# Nanobody designs against bacterial large ribosomal subunit protein bL21

Target sequence: MYAVVDIKGFQYKCEAGKSLVIPRVAEAEVGDKIVFENVLLISENGAAQVGQPTVKGAKVETTVIAHGKGDKVIHYRKYRRKGFQKKKGHRQPFTEVEVTAITK

Starting nanobody, numbered sequentially along the chain: QVKLEESGGGLVQAGRSLRLSCAASEHLDSFYYVGWFRQAPGKERESVAVIFTRIDEISYADSVKGRFTISRDNAKKTLYLQMNSLKPEDTAVYYCAAFRGTKPELSSWGQGTQVTVSS

This is the structural model for those sequences.
Amino acid sequence: MYAVVDIKGFQYKCEAGKSLVIPRVAEAEVGDKIVFENVLLISENGAAQVGQPTVKGAKVETTVIAHGKGDKVIHYRKYRRKGFQKKKGHRQPFTEVEVTAITK
Amino acid sequence: QVKLEESGGGLVQAGRSLRLSCAASEHLDSFYYVGWFRQAPGKERESVAVIFTRIDEISYADSVKGRFTISRDNAKKTLYLQMNSLKPEDTAVYYCAAFRGTKPELSSWGQGTQVTVSS
């Protein structure tokens, strides 16, 4: 059983007992519960319930396990008719959560 | 306003194939997900196949697994549905849909293309 959720404009595949790295949730502490309700899909035993756009009543429950900053993010350029330039990296704050339940 | 235009429907004998196309007015990666839905007479609209384009997650309805394949061409802004081993039960109006967010007003639907599978 898995779900696809939208968190702050990003989509994540969620399975109970597995973790996600999401954009930092500033007010959350390690051990806190976070419930995500913007569920776009739930799949169980190959049977999928797809939202139009969300699956009403569906939830993904998580527990915060860590906060941190990721590696630098590099946005780079096209090779076509123009020269190549690298952008300087930017580290992204993150929160790691464990998926504890997926509910319909 | 996103425009979605389906093509490729028609009348076909059971066991044969069709390929549906959906031309979008925007790049497919601008959407949270895109996909094919169908509605048979007297039934609710159901999902057939969807792609979450940014995470490359594909989901199929159980009734079409192994027979249908969703794919896309980003350069052409086009979504495809290859439908093999068609059955009379696949007869429906097929809709292309694209979803930009979590609110209903951020969803876009094509006008539909009829697929009729004769025995």

All structures and binding outcomes described here were predicted by computation, not measured.

Design 1. Arginine was put in place of Tyr32 in the binder's CDR1, where tyrosine had contacted target Asp6 and Gln11 and hydrogen-bonded to the aspartate. The predicted effect was neutral, so the starting nanobody remained the parent, the best design so far. Arginine kept both neighbours and formed a salt bridge with Asp6, apparently an even trade for the hydrogen bond.

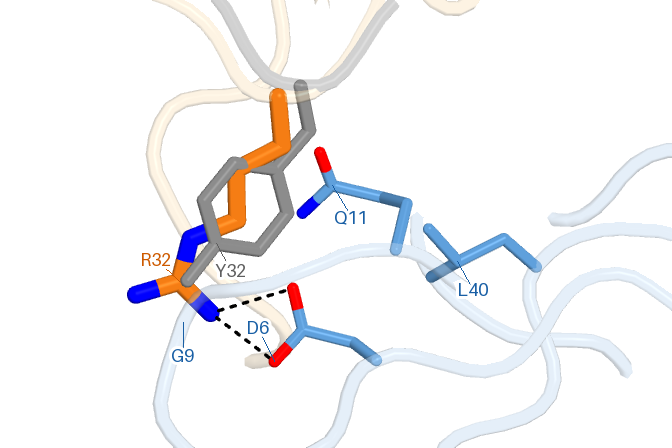
Arginine (orange) in place of Tyr32 (gray), with target Asp6, Gly9, Gln11 and Leu40 (blue). The close-ups each come from a single predicted structure, whose polar contacts are dashed; some don't hold up in repeat predictions, and the text doesn't count them.

Design 2. Aspartate went in place of Leu106, a CDR3 residue with no stable target contact. The modelled interface improved, and this design became the parent. Aspartate did not engage the target either, and binder Pro104 lost its packing against target Pro53, so the contacts did not explain the gain.

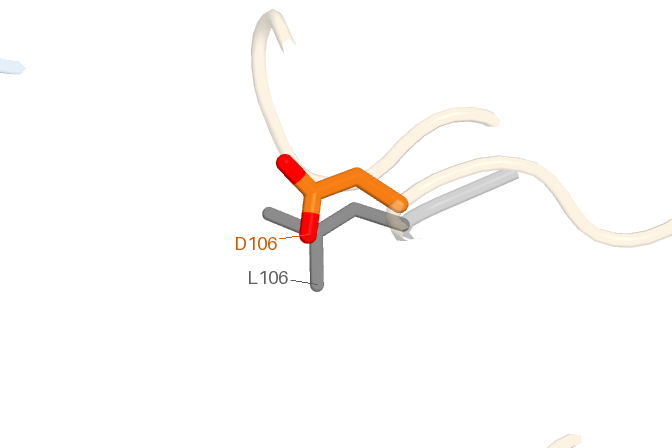
Aspartate in place of Leu106, with no target residue close enough to draw.

Design 3. Arginine was tried in place of CDR3 Lys103, which only grazed target Pro53. Predicted stability was essentially unchanged, and the parent was kept. Arginine made the same marginal contact, probably too little for the choice of basic side chain to matter.

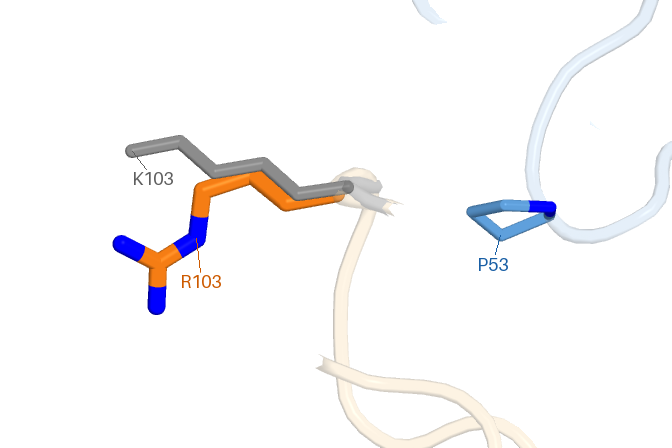
Arginine in place of Lys103, beside target Pro53.

Design 4. Leucine was put in place of CDR3 Gly101, which lay just within reach of target Pro53. The change was predicted to destabilize the complex severely and was dropped. No reliable binding pose emerged. The loop may have lacked room for a side chain here, or needed a backbone shape that glycine adopts most easily.

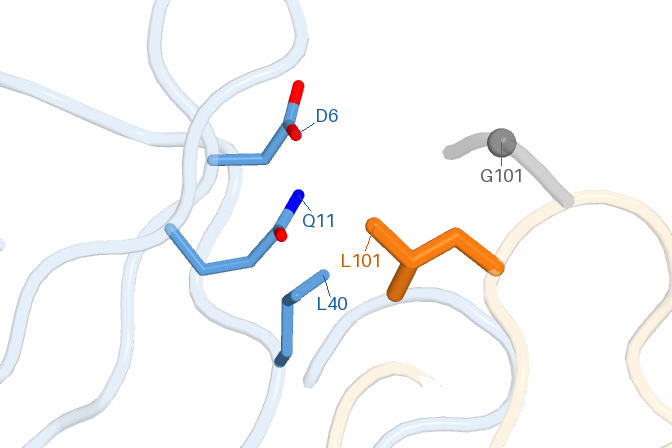
Leucine in place of Gly101, with target Asp6, Gln11 and Leu40.

Design 5. Alanine went in place of CDR2 Phe52, whose ring rested on target Val4, Leu40 and Leu41. The predicted effect was strongly negative, and the parent stayed. The nanobody could no longer be placed with confidence, probably because a methyl group covered too little of this hydrophobic patch.

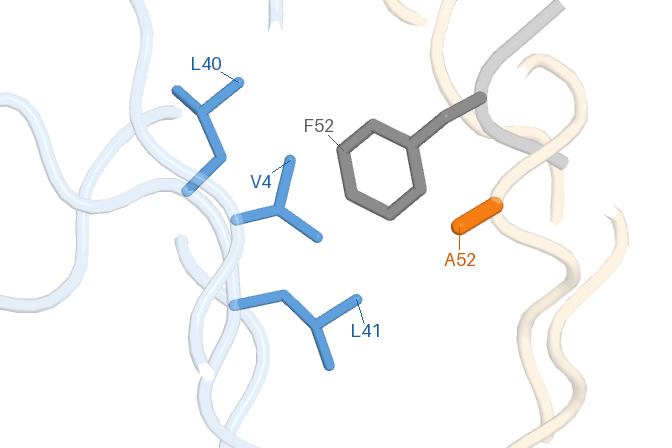
Alanine in place of Phe52, with target Val4, Leu40 and Leu41.

Design 6. Glutamate was tried in place of binder Phe52, facing the same target Val4, Leu40 and Leu41. The modelled interface deteriorated sharply, and the change was discarded. The binding pose was again uncertain. Burying a carboxylate among aliphatic side chains would likely cost its hydration without supplying a partner.

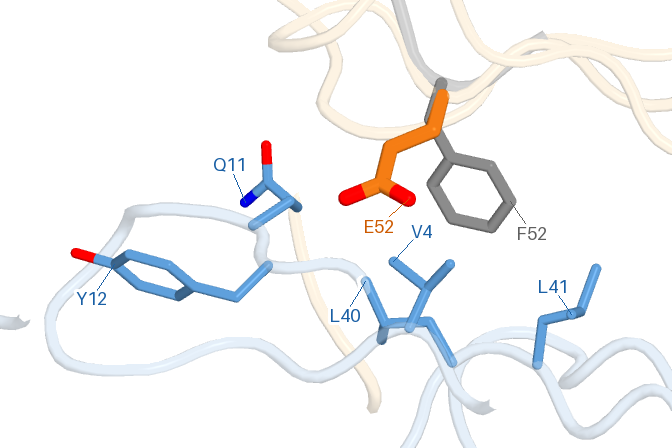
Glutamate in place of Phe52, overlaid on the parent's pose, with target Val4, Gln11, Tyr12, Leu40 and Leu41.

Design 7. Leucine was put in place of binder Phe52, over target Val4, Leu40 and Leu41. This was predicted to destabilize the complex, so phenylalanine stayed. Leucine reached Val4 and Leu41 but missed Leu40. Binder Tyr32 lost contact with target Asp6 and binder Glu57 stopped packing against target Lys13, while binder Asp62 reached target Ala47. Hydrophobic character seemed to replace only part of what the broad ring provided.

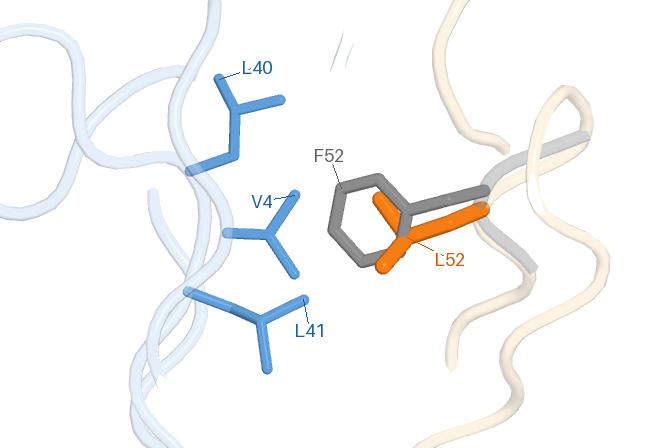
Leucine in place of Phe52, with target Val4, Leu40 and Leu41.

Design 8. Arginine went in place of CDR1 Ser30, which had no persistent contact with the target. The modelled interface held level, and the parent was retained. Arginine found no partner either, suggesting that this position lay outside the binding surface.

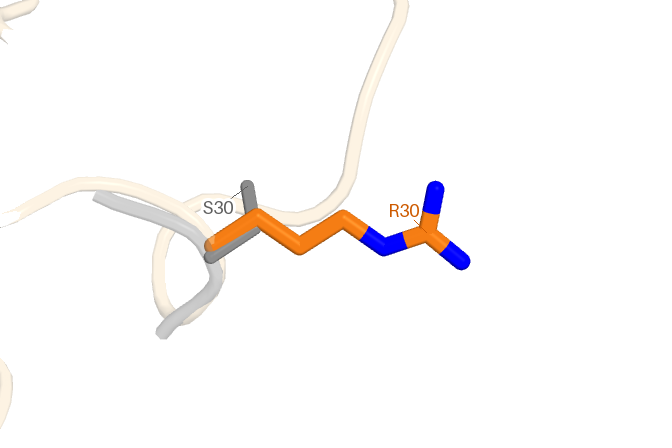
Arginine in place of Ser30, with no target residue near enough to show.

Design 9. Leucine was tried in place of CDR2 Glu57, which had hydrogen-bonded to target Tyr2 and lain against target Lys13 in a salt bridge. The change was predicted to stabilize the complex and was carried forward with Asp106. Leucine packed against target Tyr2, Val4 and Lys13. Extending the nonpolar cover near binder Phe52 was probably worth more than polar bonds for which water competes.

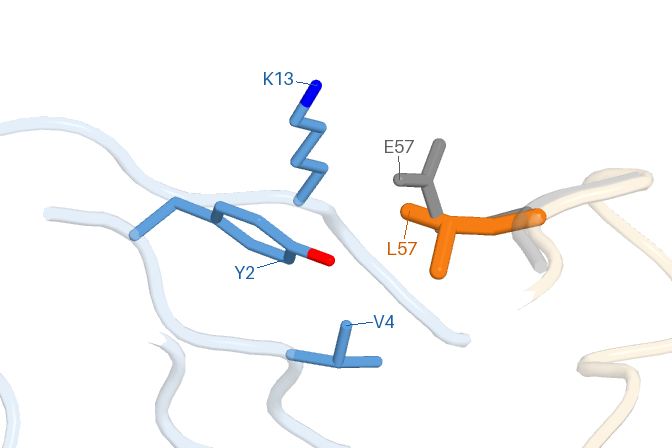
Leucine in place of Glu57, with target Tyr2, Val4 and Lys13.

Design 10. Serine was put in place of CDR1 Tyr33, which had packed against target Leu40 and Pro53 and hydrogen-bonded to the backbone of target Gly51 and Pro53. The predicted effect was positive, and Ser33 joined the parent. Serine made no lasting contact itself. Binder Arg45 gained a backbone hydrogen bond to target Gln52, and binder Ile55 reached target Val4. Meanwhile, binder Tyr32 let go of target Asp6, and binder Arg54 lost its bond to the backbone of target Gly9. Removing the bulky ring may have let the surrounding surfaces settle together more comfortably.

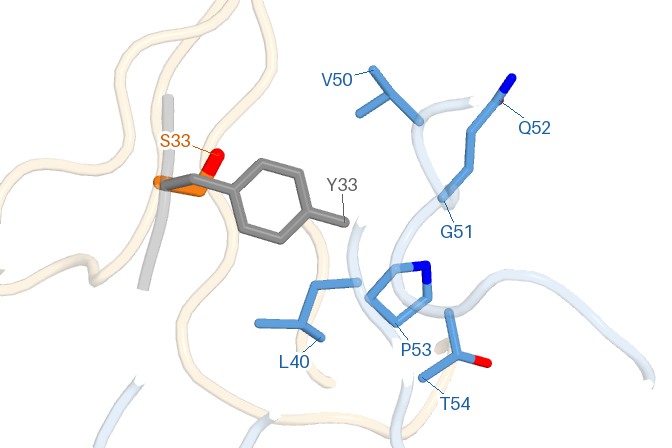
Serine in place of Tyr33, with target Leu40 and Val50 through Thr54.

Design 11. Alanine went in place of CDR3 Pro104, which by then only brushed target Pro53. The predicted effect was neutral, and proline was kept. Alanine touched the same residue just as lightly, so the loop did not appear to depend on proline's rigidity.

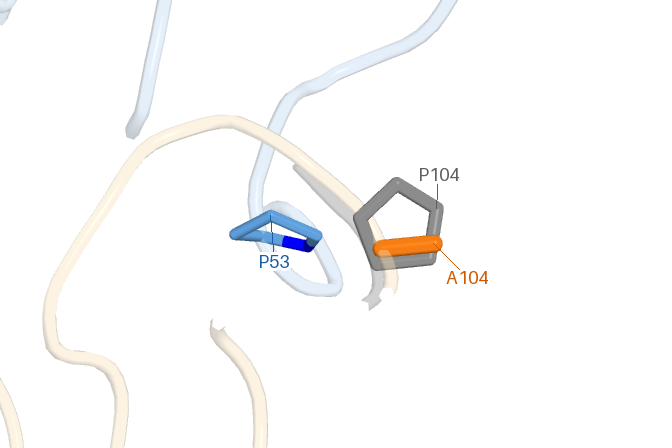
Alanine in place of Pro104, beside target Pro53.

Design 12. Arginine was tried in place of binder Lys103 in the updated parent, where lysine still skimmed target Pro53. The modelled interface neither improved nor deteriorated, and lysine stayed. Arginine's contact was equally faint, suggesting that the changes at binder positions 33 and 57 had left this site peripheral.

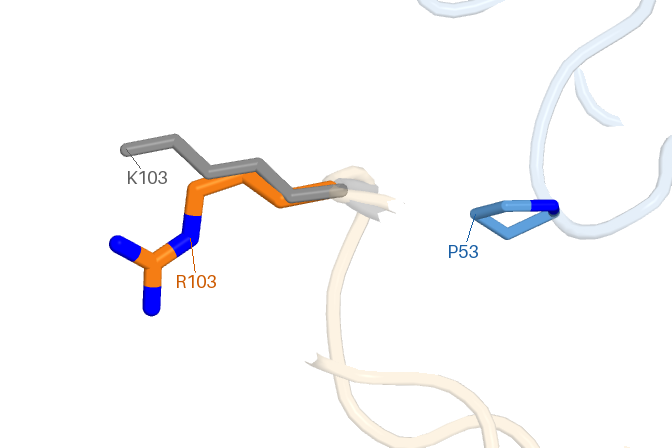
Arginine in place of Lys103, shown with target Pro53.

Design 13. Threonine was put in place of CDR2 Ile58, which did not consistently touch the target. Predicted stability stayed about the same, and the change was not adopted. Threonine likewise had no steady partner, and a new contact between binder Asp62 and target Ala47 apparently added little.

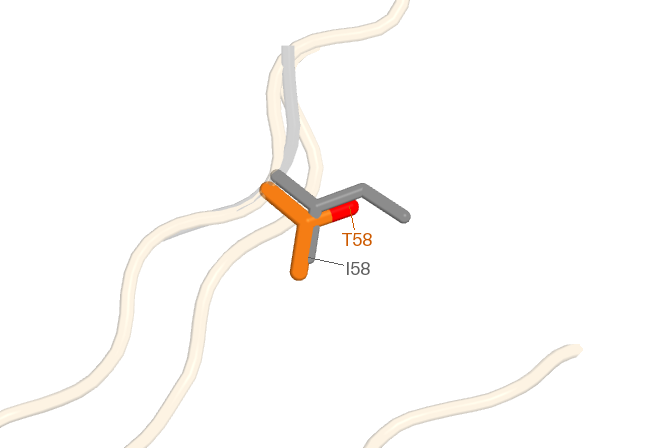
Threonine in place of Ile58, with no target residue within drawing distance.

Design 14. Asparagine went in place of binder Ser33, which had no regular target contact. The change was predicted to leave stability much as it was, so serine remained. Asparagine just reached target Val50. The position seemed to accept either compact polar residue more readily than the original tyrosine.

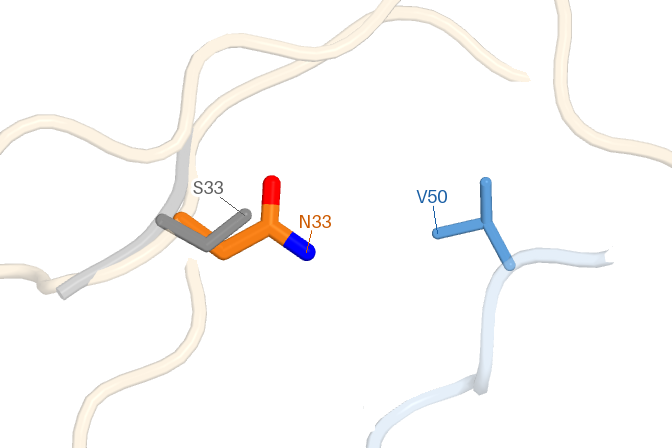
Asparagine in place of Ser33, near target Val50.

Design 15. Tyrosine was tried in place of binder Phe52, which still covered target Val4, Leu40 and Leu41. The modelled interface deteriorated, and the parent was kept. Tyrosine hydrogen-bonded to the Leu40 backbone but packed only against Leu41. Target Val50 also lost its contact with binder Val50 and gained one with binder Phe37. Satisfying the hydroxyl probably drew the ring away from its best hydrophobic fit.

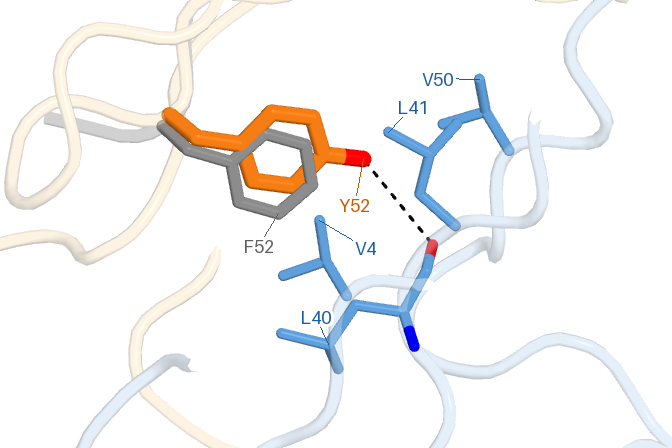
Tyrosine in place of Phe52, with target Val4, Leu40, Leu41 and Val50.

Design 16. Isoleucine was put in place of the binder's CDR2 Val50, which sat against the target's own Val50. The predicted effect was negligible, and valine stayed. Isoleucine kept that contact and added none, so its extra carbon seemed to be accommodated without benefit.

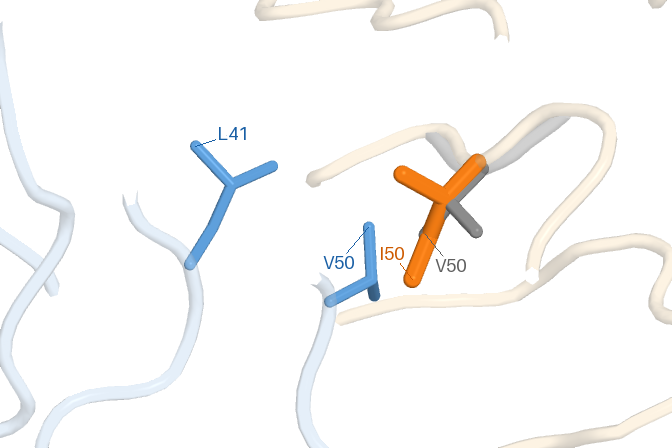
Isoleucine in place of binder Val50, with target Leu41 and Val50.

Design 17. Phenylalanine went in place of binder Lys103, at the fringe of target Pro53. The modelled interface was no better or worse, and the parent stood. The ring only grazed Pro53, while binder Asp62 picked up target Ala47. As with arginine, the side chain probably met too little target surface for its chemistry to count.

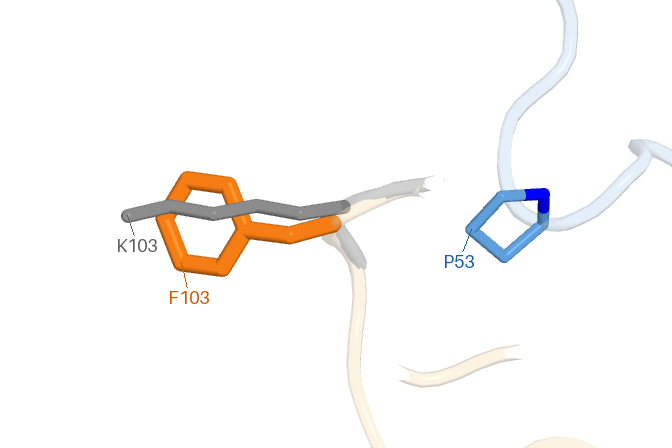
Phenylalanine in place of Lys103, beside target Pro53.

Design 18. Tryptophan was tried in place of binder Leu57, which in this parent packed against target Tyr2. The change was predicted to destabilize the complex greatly and was rejected. Tryptophan kept Tyr2 and also reached target Leu41, so the contacts alone did not account for the loss. The rigid indole may have been too large for a space that suited leucine.

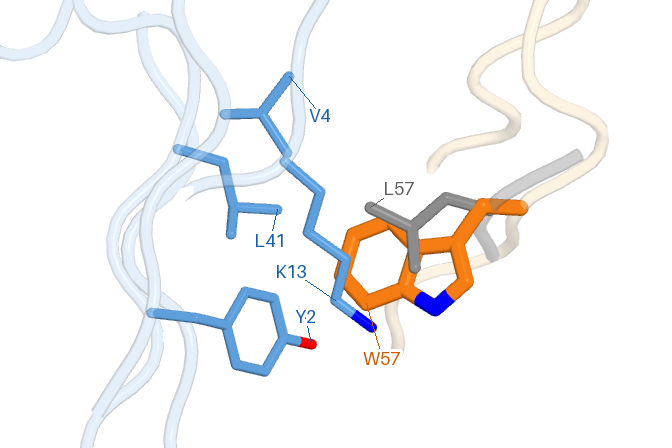
Tryptophan in place of Leu57, with target Tyr2, Val4, Lys13 and Leu41.

Design 19. Isoleucine was put in place of binder Tyr32, which now lay against target Gln11 and Leu40. The predicted effect was neutral, and tyrosine was retained. Isoleucine preserved both contacts. Together with the earlier arginine, this suggested that quite different side chains could supply adequate packing here.

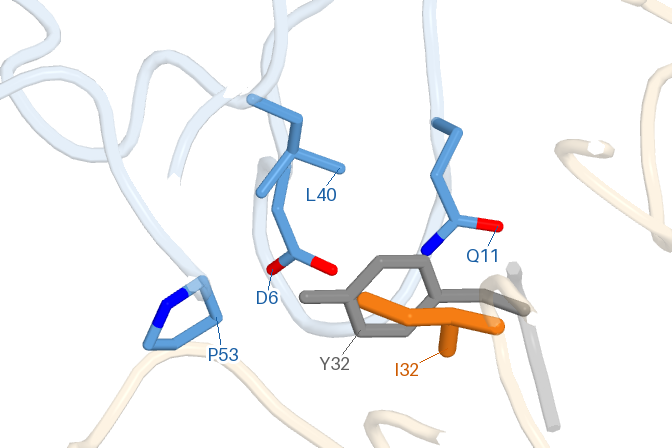
Isoleucine in place of Tyr32, with target Asp6, Gln11, Leu40 and Pro53.

The best design overall was design 10, with serine in place of Tyr33, leucine in place of Glu57 and aspartate in place of Leu106. Its interface was modelled with confidence and was predicted to be greatly improved over that of the starting nanobody.

Final sequence: QVKLEESGGGLVQAGRSLRLSCAASEHLDSFYSVGWFRQAPGKERESVAVIFTRIDLISYADSVKGRFTISRDNAKKTLYLQMNSLKPEDTAVYYCAAFRGTKPEDSSWGQGTQVTVSS

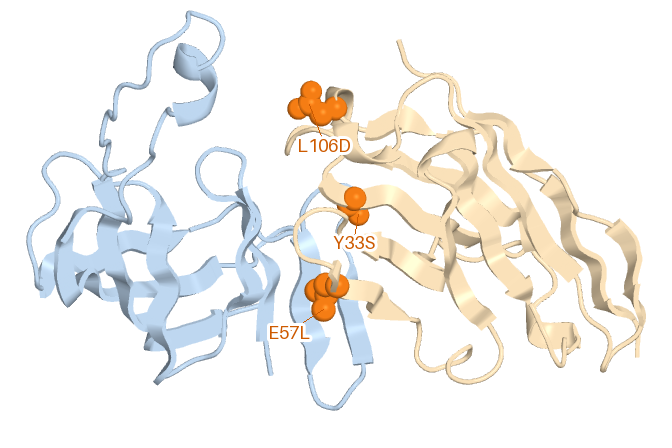
The whole final complex, with the target pale blue, the binder pale orange and the side chains that differ from the start as orange spheres.

Above all, the predictions favored well-fitted nonpolar side chains in CDR2, facing the target's strand residues Tyr2, Val4, Leu40 and Leu41. Phenylalanine outperformed every alternative tried at binder position 52, whether small, charged, aliphatic or hydroxylated. At position 57, leucine was preferred to both a salt-bridging glutamate and a bulky tryptophan. Valine and isoleucine served equally at binder position 50.

Other contacts in the final model were never tested by a change. Binder Phe37, Arg45, Phe99 and Trp109 gathered around target Gln52, and binder Ile55 lay on target Val4 and Gln11. Binder Thr102 met target Asp6 and Asn38, binder Ser47 touched target Val50, and binder Lys65 bonded to the backbone of target Gly46.

Elsewhere on the binder, the predictions favored a compact polar residue at 33, glycine over leucine at 101 and, for unclear reasons, aspartate over leucine at 106. They were indifferent to the changes tried at 30, 32, 58, 103 and 104. They argued against adding bulk at 101, returning to tyrosine at 33, or giving up hydrophobic packing in CDR2 for a hydrogen bond or salt bridge.